# Antibody Fv design against TatB

The binder covers a patch of the bacterial preprotein translocase subunit TatB made up of a loop and two helical stretches. It is an antibody Fv of 232 residues. The structures and effects described here are computed expectations and may not reflect real binding.

Target sequence: MDSSVVDTRGLSCPQPVIKTINEIKKGEKKEITVLVDSDTARENISRALDAQGWKVLDVQPEDSGYKIKIGKK

Starting design: VH: QVQLVQSGAEVVKPGASVKVSCKASGYTITDYAMHWVRQAPGQGLEWIGSILAEYGIINYAQKFQGRATLTVDTSISTAYMELSRLRSDDTAVYYCTRVDYERTYSMDVWGKGTTVTVSS VL: DIVMTQTPLSLSVTPGQPASISCKSSQSVLDSDGNNLLSWYLQKPGQSPQSLIYKASNRASGVPDRFSGSGSGTDFTLKISRVEAEDVGVYYCGQIMGFPHTFGSGTKVEIK

Predicted starting complex, target first:
Amino acid sequence: MDSSVVDTRGLSCPQPVIKTINEIKKGEKKEITVLVDSDTARENISRALDAQGWKVLDVQPEDSGYKIKIGKK
Amino acid sequence: QVQLVQSGAEVVKPGASVKVSCKASGYTITDYAMHWVRQAPGQGLEWIGSILAEYGIINYAQKFQGRATLTVDTSISTAYMELSRLRSDDTAVYYCTRVDYERTYSMDVWGKGTTVTVSS
Amino acid sequence: DIVMTQTPLSLSVTPGQPASISCKSSQSVLDSDGNNLLSWYLQKPGQSPQSLIYKASNRASGVPDRFSGSGSGTDFTLKISRVEAEDVGVYYCGQIMGFPHTFGSGTKVEIK
Repeated sequence: MDSSVVDTRGLSCPQPVIKTINEIKKGEKKEITVLVDSDTARENISRALDAQGWKVLDVQPEDSGYKIKIGKK
Repeated sequence: QVQLVQSGAEVVKPGASVKVSCKASGYTITDYAMHWVRQAPGQGLEWIGSILAEYGIINYAQKFQGRATLTVDTSISTAYMELSRLRSDDTAVYYCTRVDYERTYSMDVWGKGTTVTVSS
Repeated sequence: DIVMTQTPLSLSVTPGQPASISCKSSQSVLDSDGNNLLSWYLQKPGQSPQSLIYKASNRASGVPDRFSGSGSGTDFTLKISRVEAEDVGVYYCGQIMGFPHTFGSGTKVEIK
């Protein structure tokens, strides 16, 4: 299975970024779906991905937040 | 041994700014978020904000937004908290504390505090 | 804000007797991974706070086993099975689940 879901909703910053980066560092997935509940969390994750060699593949509104797909560049 | 060493006590006038330092040793300062918490005389703990320097992520409690500035100088392993437009009710002990977001999810190391007194 | 309500606000305890401190949060501090992001801190007279319990029930390094934490979600308890003189100070619960991070008002523990 080359994808996983990281649910960061309800968590205070910087936890959404930290959880996302930790999933990337496991090295087990080619694509990760991240659930966030704020524009700030989405922006922070996007910024942190560049240093990891990853990028945002897709952003979908979901409930009061976003469902973000990320993958390797 | 992990330590956070804070700068000395400050006496400042209302309207001025203060900058408190917090030198980290025994770990790499960018590996953890640095948080700032204050305690007014005879009162409880109040969270000010946090900085995760590796990713440039900085957050402030709404009460301090626009007055507090958190920075990290990684070359000397030192975090800073600056508070501007000081008022008498900013008199407090200011603590830096390290938060572990991987194992304990807690403020696991605390500085000894810096007393800031705002006096006219 | 997540409001943390500690009770009692003070305790006067005979040495060797148990003590119990309650912390209730206005919202759940249980994250999606099943971790309660609730900690207990002790501030001894003249000192900075120090970690006692993390993730509701785990003792921090060097903390004696007479300290125990329990609870989940919104209701948490710190117990000291036999209070000693060195346990005097103010106990705070704190949460890092929500923004901003918040603390209880503290429980002062004294020896009578």

Binder residues carry the prefix H: (heavy chain) or L: (light chain), and unprefixed residues belong to the target. Numbering is sequential along each chain and follows no antibody scheme.

At the start, H:Leu52, H:Tyr55, H:Ile57 and H:Tyr101 together cover a largely nonpolar surface that includes Pro14, Val17, Ile18 and Ile21. The light chain meets the loop around Gly10, Leu11 and Ser12, and L:Asp33 forms a salt bridge with Lys19. Each design mutates the baseline, meaning the best design so far, and is compared with it.

## Design 1: L:Met97Arg

In the prediction, L:Met97Arg basically leaves binding as it was. This CDR-L3 methionine lies against Gly10 and Leu11, with a backbone-to-backbone hydrogen bond to Ser12. Arginine keeps all of this, probably because its long aliphatic stem can stand in for methionine, and adds a hydrogen bond to the Gly10 backbone. Elsewhere H:Asn59 reaches Cys13 while H:Tyr55 loses Val17.

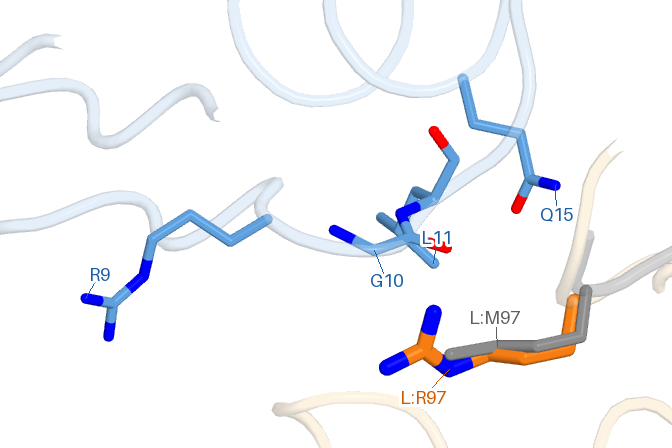
L:Met97Arg near Arg9, Gly10, Leu11 and Gln15, with the old side chain in gray, the new one in orange and target residues in blue. These views use one predicted model apiece and draw its polar contacts as dashes; only those that persist from model to model count as bonds in the text.

## Design 2: H:Leu52Val

H:Leu52Val is expected to come out level with the baseline. The CDR-H2 leucine spans Pro14 and Ile18, whereas the shorter valine reaches only Pro14. Giving up Ile18 has no apparent cost in this design.

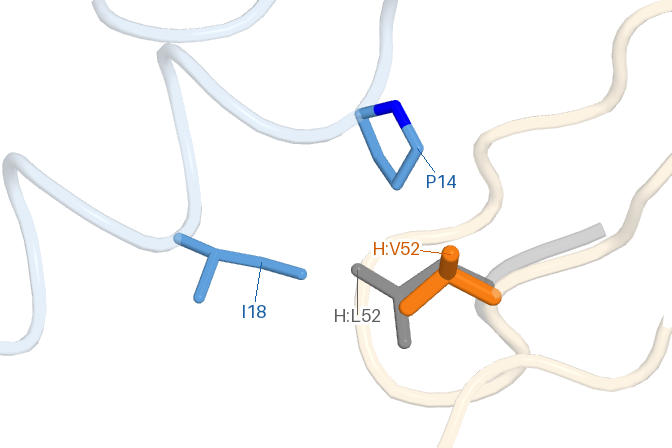
H:Leu52Val beside Pro14 and Ile18.

## Design 3: H:Glu102Ile

Under H:Glu102Ile, predicted binding is essentially unaffected. Glutamate and isoleucine both merely graze Asn22. Exchanging a charge for a hydrophobic group probably matters little because this CDR-H3 position is at the fringe of the interface.

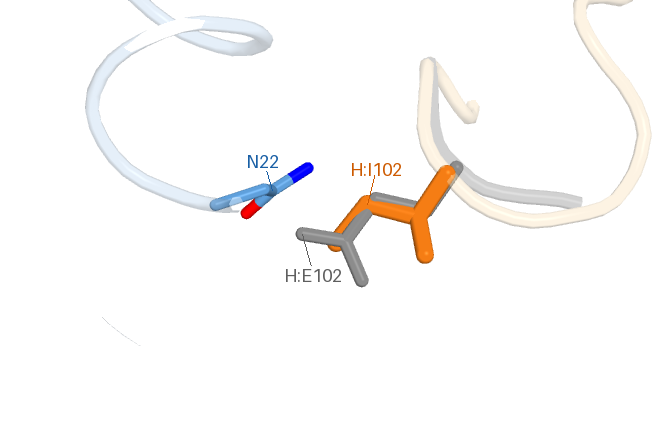
H:Glu102Ile near Asn22.

## Design 4: L:Leu37Tyr

The reading on L:Leu37Tyr is a probable loss in modelled affinity. The CDR-L1 leucine only brushes Leu11 and Gln15. With tyrosine the complex cannot be placed reliably, so there are no new contacts to interpret. The larger ring may not fit, but that is a guess.

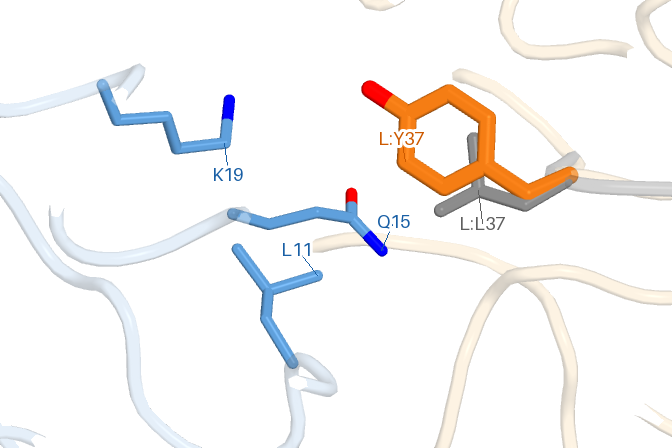
L:Leu37Tyr laid onto the earlier design's pose, with Leu11, Gln15 and Lys19.

## Design 5: H:Leu52Phe

What H:Leu52Phe does to computed binding is next to nothing. Like leucine, the ring rests against Pro14 and Ile18, suggesting room for a larger nonpolar group. L:Met97 gains a backbone hydrogen bond to Ser12 and L:Phe99 meets Cys13, without a net benefit.

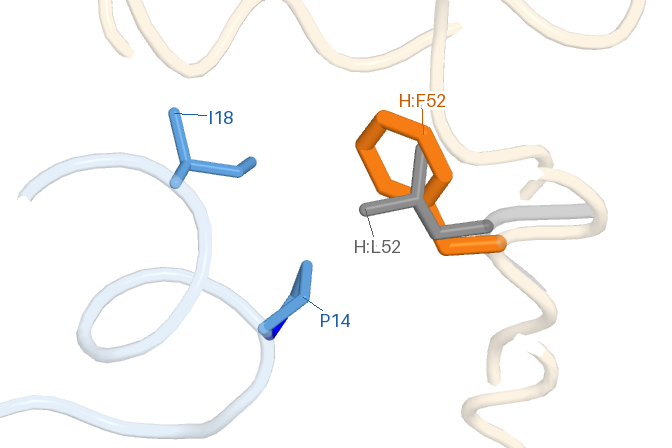
H:Leu52Phe beside Pro14 and Ile18.

## Design 6: L:Met97Leu

By prediction, L:Met97Leu should finish about even with the baseline. Leucine lets go of Gly10 but keeps Leu11 and the backbone bond to Ser12, and H:Asn59 picks up Cys13. Methionine, arginine and leucine all share that backbone bond, which may explain the tolerance here.

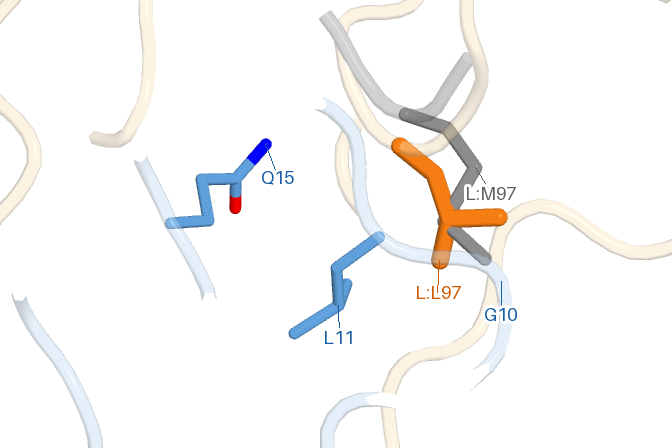
L:Met97Leu near Gly10, Leu11 and Gln15.

## Design 7: H:Tyr55Phe

With H:Tyr55Phe, modelled binding stays much the same. Either ring at this CDR-H2 position covers Val17, Ile21 and Ala48. These are nonpolar partners, and the hydroxyl appears dispensable in this pose.

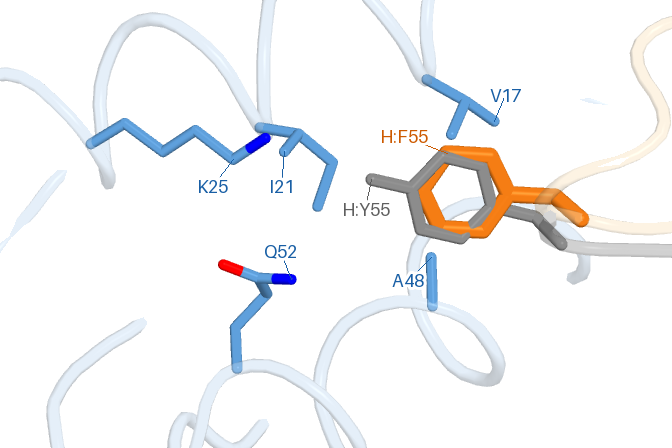
H:Tyr55Phe among Val17, Ile21, Lys25, Ala48 and Gln52.

## Design 8: L:Ser32Gly

L:Ser32Gly probably makes no real difference to predicted affinity. The CDR-L1 serine hydrogen-bonds to the Asp7 backbone, while glycine has no lasting contact with the target. L:Met97 gains a backbone bond to Ser12, which may compensate, or the serine's bond may be worth little. The starting design is still the baseline.

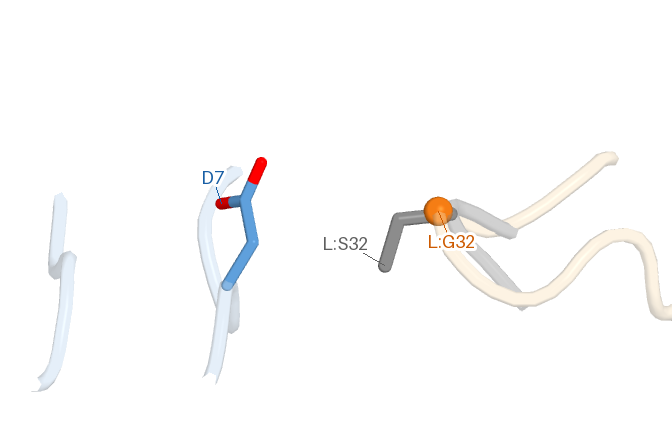
L:Ser32Gly near Asp7.

## Design 9: L:Phe99Tyr

What L:Phe99Tyr does is boost predicted binding. The CDR-L3 phenylalanine hardly reaches Ser12, but tyrosine settles against Cys13 and Thr40, and the binder shifts on the target. L:Ser32 gains a hydrogen bond to the Arg9 backbone. Meanwhile H:Leu52 loses Ile18, H:Ile57 loses Pro14, and H:Tyr101 no longer packs against Gln15.

Tyrosine offers a broad ring with a polar tip, which plausibly suits this partly polar spot. With the whole pose moving, however, the gain cannot be assigned to one contact. This design becomes the baseline.

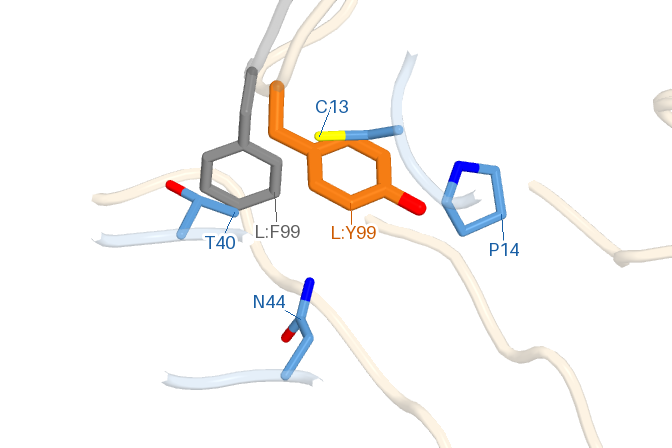
L:Phe99Tyr with Cys13, Pro14, Thr40 and Asn44, the old binder laid onto the new pose.

## Design 10: H:Tyr101Asp

H:Tyr101Asp is expected to come out ahead of the baseline. The CDR-H3 tyrosine lies against Pro14 and makes a backbone hydrogen bond to Gln15. Aspartate keeps both and also contacts Ile18, as H:Leu52 now does again. No salt bridge appears, so the smaller side chain may simply let the heavy chain sit more snugly on the helix. The mutation is carried forward.

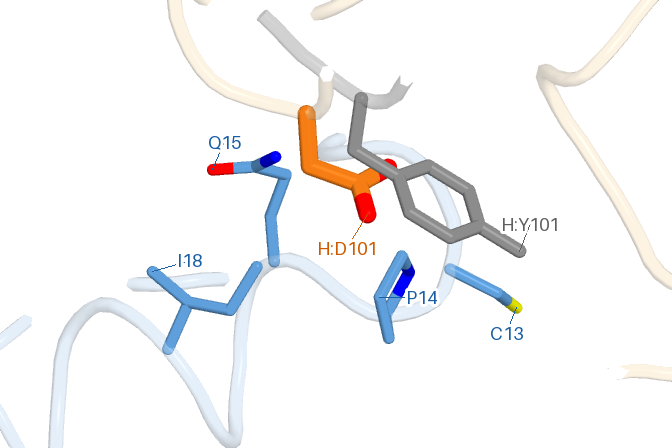
H:Tyr101Asp near Cys13, Pro14, Gln15 and Ile18.

## Design 11: L:Ile96Leu

Under L:Ile96Leu, computed binding is better. In the current pose, either side chain at this CDR-L3 position makes only glancing contact with Ser12 and Cys13, so the contacts do not explain the gain. Moving the branch point away from the backbone might ease the loop's conformation. The mutation joins the baseline.

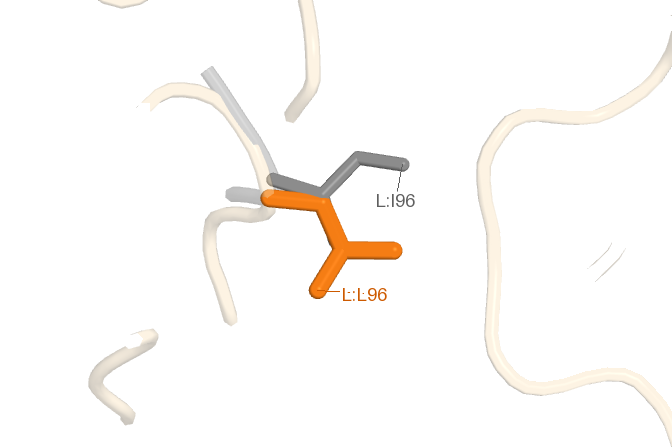
L:Ile96Leu, with no target residue close enough to be drawn.

## Design 12: L:Tyr99Phe

The reading on the reversion L:Tyr99Phe is a likely drop in predicted affinity. Phenylalanine still sits against Cys13 and Thr40, but L:Asp31 loses Leu11. The hydroxyl therefore seems to matter, perhaps for how the light chain is seated, although no hydrogen bond from it to the target is seen. Tyrosine stays.

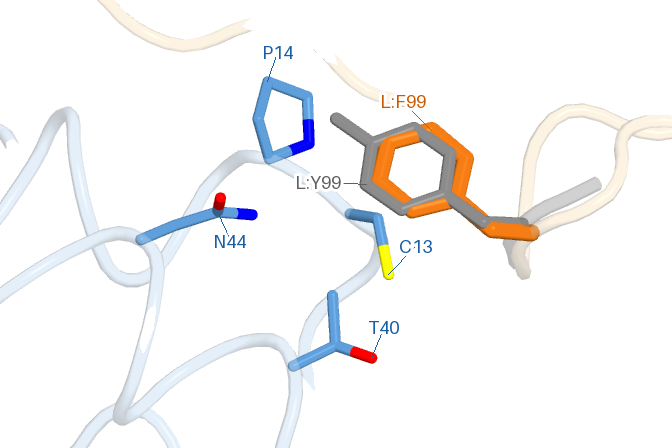
L:Tyr99Phe with Cys13, Pro14, Thr40 and Asn44.

## Design 13: H:Asn59Ser

H:Asn59Ser sharply reduces modelled binding. In the baseline, this CDR-H2 asparagine hydrogen-bonds to Asn44, while serine holds no stable contact and is probably too short. H:Ile57 also loses Asn44, and L:Tyr99 loses Thr40. The amide seems to secure the binder along this helix, and it is retained.

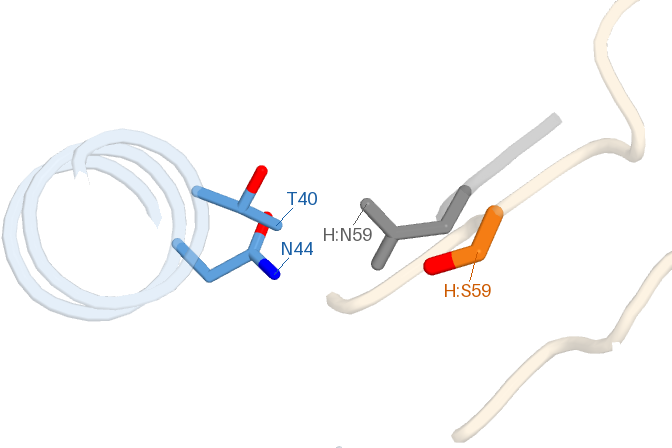
H:Asn59Ser near Thr40 and Asn44.

## Design 14: L:Tyr99Asn

L:Tyr99Asn is predicted to fall far behind the baseline. Asparagine gives up Cys13 and Thr40, only skims Ser12, and the pose changes. H:Glu54 loses its salt bridge with Lys25, and H:Tyr55 comes off Ile18 and Ile21.

New contacts form, from H:Ile57 to Pro14, from H:Asn59 to Cys13 and through a hydrogen bond from H:Asp101 to Gln15, but they do not make up the loss. Taken with the phenylalanine result, this suggests position 99 needs both ring and hydroxyl.

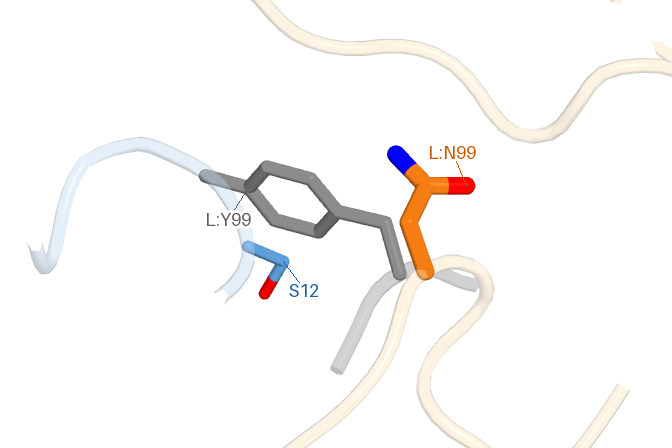
L:Tyr99Asn near Ser12, the old binder laid onto the new pose.

## Design 15: H:Tyr55Lys

Under H:Tyr55Lys, predicted binding is much worse. Tyrosine now covers Val17, Ile18 and Ile21, and lysine keeps the isoleucines but loses Val17. H:Leu52 also leaves Pro14, and H:Ile57 leaves Asn44. A narrow, charged chain is probably a poor cover for this hydrophobic face, where phenylalanine was tolerated earlier.

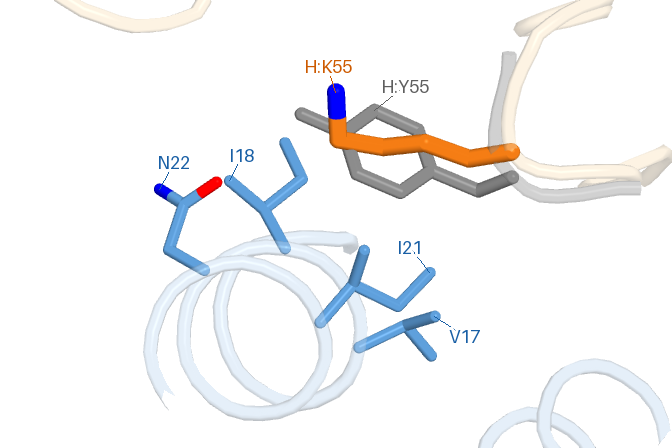
H:Tyr55Lys beside Val17, Ile18, Ile21 and Asn22.

## Design 16: L:Leu37Tyr

On the current baseline, the reading on L:Leu37Tyr is a large loss in computed affinity. Leucine now rests against Ser12. Tyrosine keeps that contact and adds a hydrogen bond to the same residue, but H:Tyr105 loses Gln15. The extra bulk may disturb its neighbors more than the bond can repay, which would also fit Design 4.

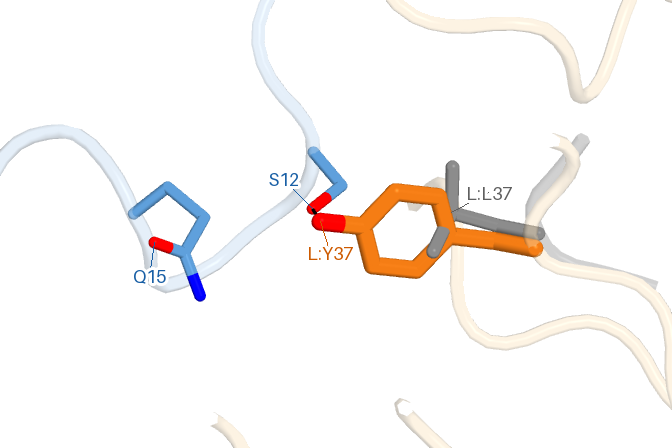
L:Leu37Tyr near Ser12 and Gln15.

## Design 17: H:Leu52Ile

What H:Leu52Ile does is weaken predicted binding. Leucine contacts Pro14 and Ile18, but isoleucine, branched closer to the backbone, keeps only Pro14. Valine lost the same contact harmlessly on the starting design, so Ile18 may count for more in the shifted pose, though valine is untested there. Leucine stays.

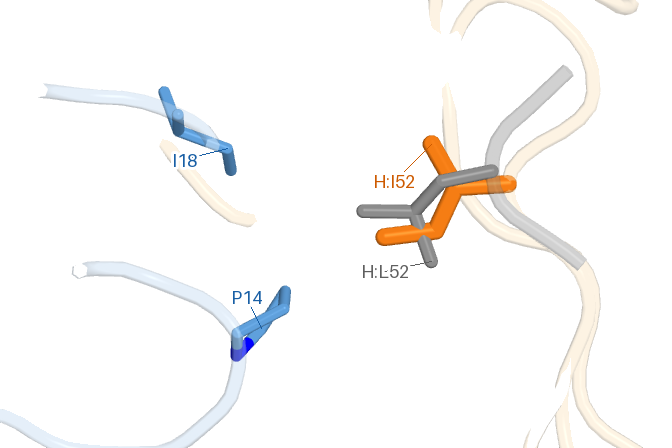
H:Leu52Ile beside Pro14 and Ile18.

## The best design

Design 11 is the overall best, combining L:Phe99Tyr, H:Tyr101Asp and L:Ile96Leu. It is predicted to bind far better than the starting design, and its interface is modelled with confidence.

Final design: VH: QVQLVQSGAEVVKPGASVKVSCKASGYTITDYAMHWVRQAPGQGLEWIGSILAEYGIINYAQKFQGRATLTVDTSISTAYMELSRLRSDDTAVYYCTRVDDERTYSMDVWGKGTTVTVSS VL: DIVMTQTPLSLSVTPGQPASISCKSSQSVLDSDGNNLLSWYLQKPGQSPQSLIYKASNRASGVPDRFSGSGSGTDFTLKISRVEAEDVGVYYCGQLMGYPHTFGSGTKVEIK

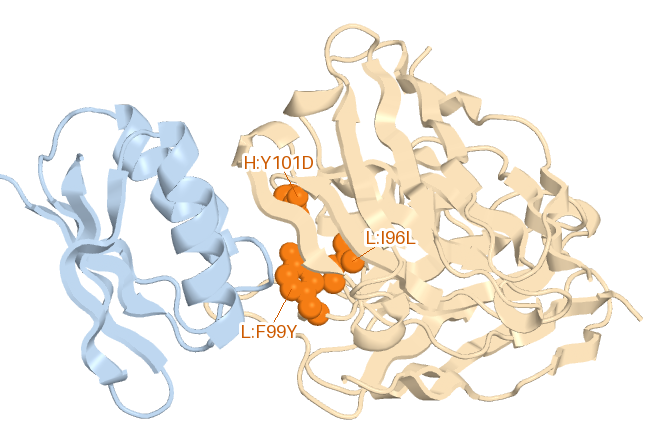
The whole final complex, with the target in pale blue, the binder in pale orange and side chains that differ from the start as orange spheres.

## What this target wants from a binder

The predictions favor nonpolar cover over Pro14, Val17, Ile18 and Ile21. That means an aromatic ring at H:55 and leucine at H:52, with H:Ile57 extending toward Asn44 and Ala48. At H:101, the compact aspartate does better than tyrosine.

Toward the other helix, they favor asparagine at H:59 to hydrogen-bond with Asn44, and tyrosine at L:99 against Cys13 and Thr40. Near the target's loop, they favor leucine at L:37 and, for unclear reasons, at L:96. The best design also has a backbone bond from L:Met97 to Cys13 and salt bridges from H:Glu54 to Lys25 and L:Asp33 to Lys19, though neither acidic residue is mutated here.

The substitutions to avoid, by these predictions, are lysine at H:55, serine at H:59, tyrosine at L:37, isoleucine at H:52, and loss of the ring or hydroxyl at L:99. Positions L:32, L:97 and H:102 look tolerant, but only the starting pose supports that. An added hydrogen bond alone is no guarantee of better predicted binding, since what happens to the surrounding contacts appears to count as much.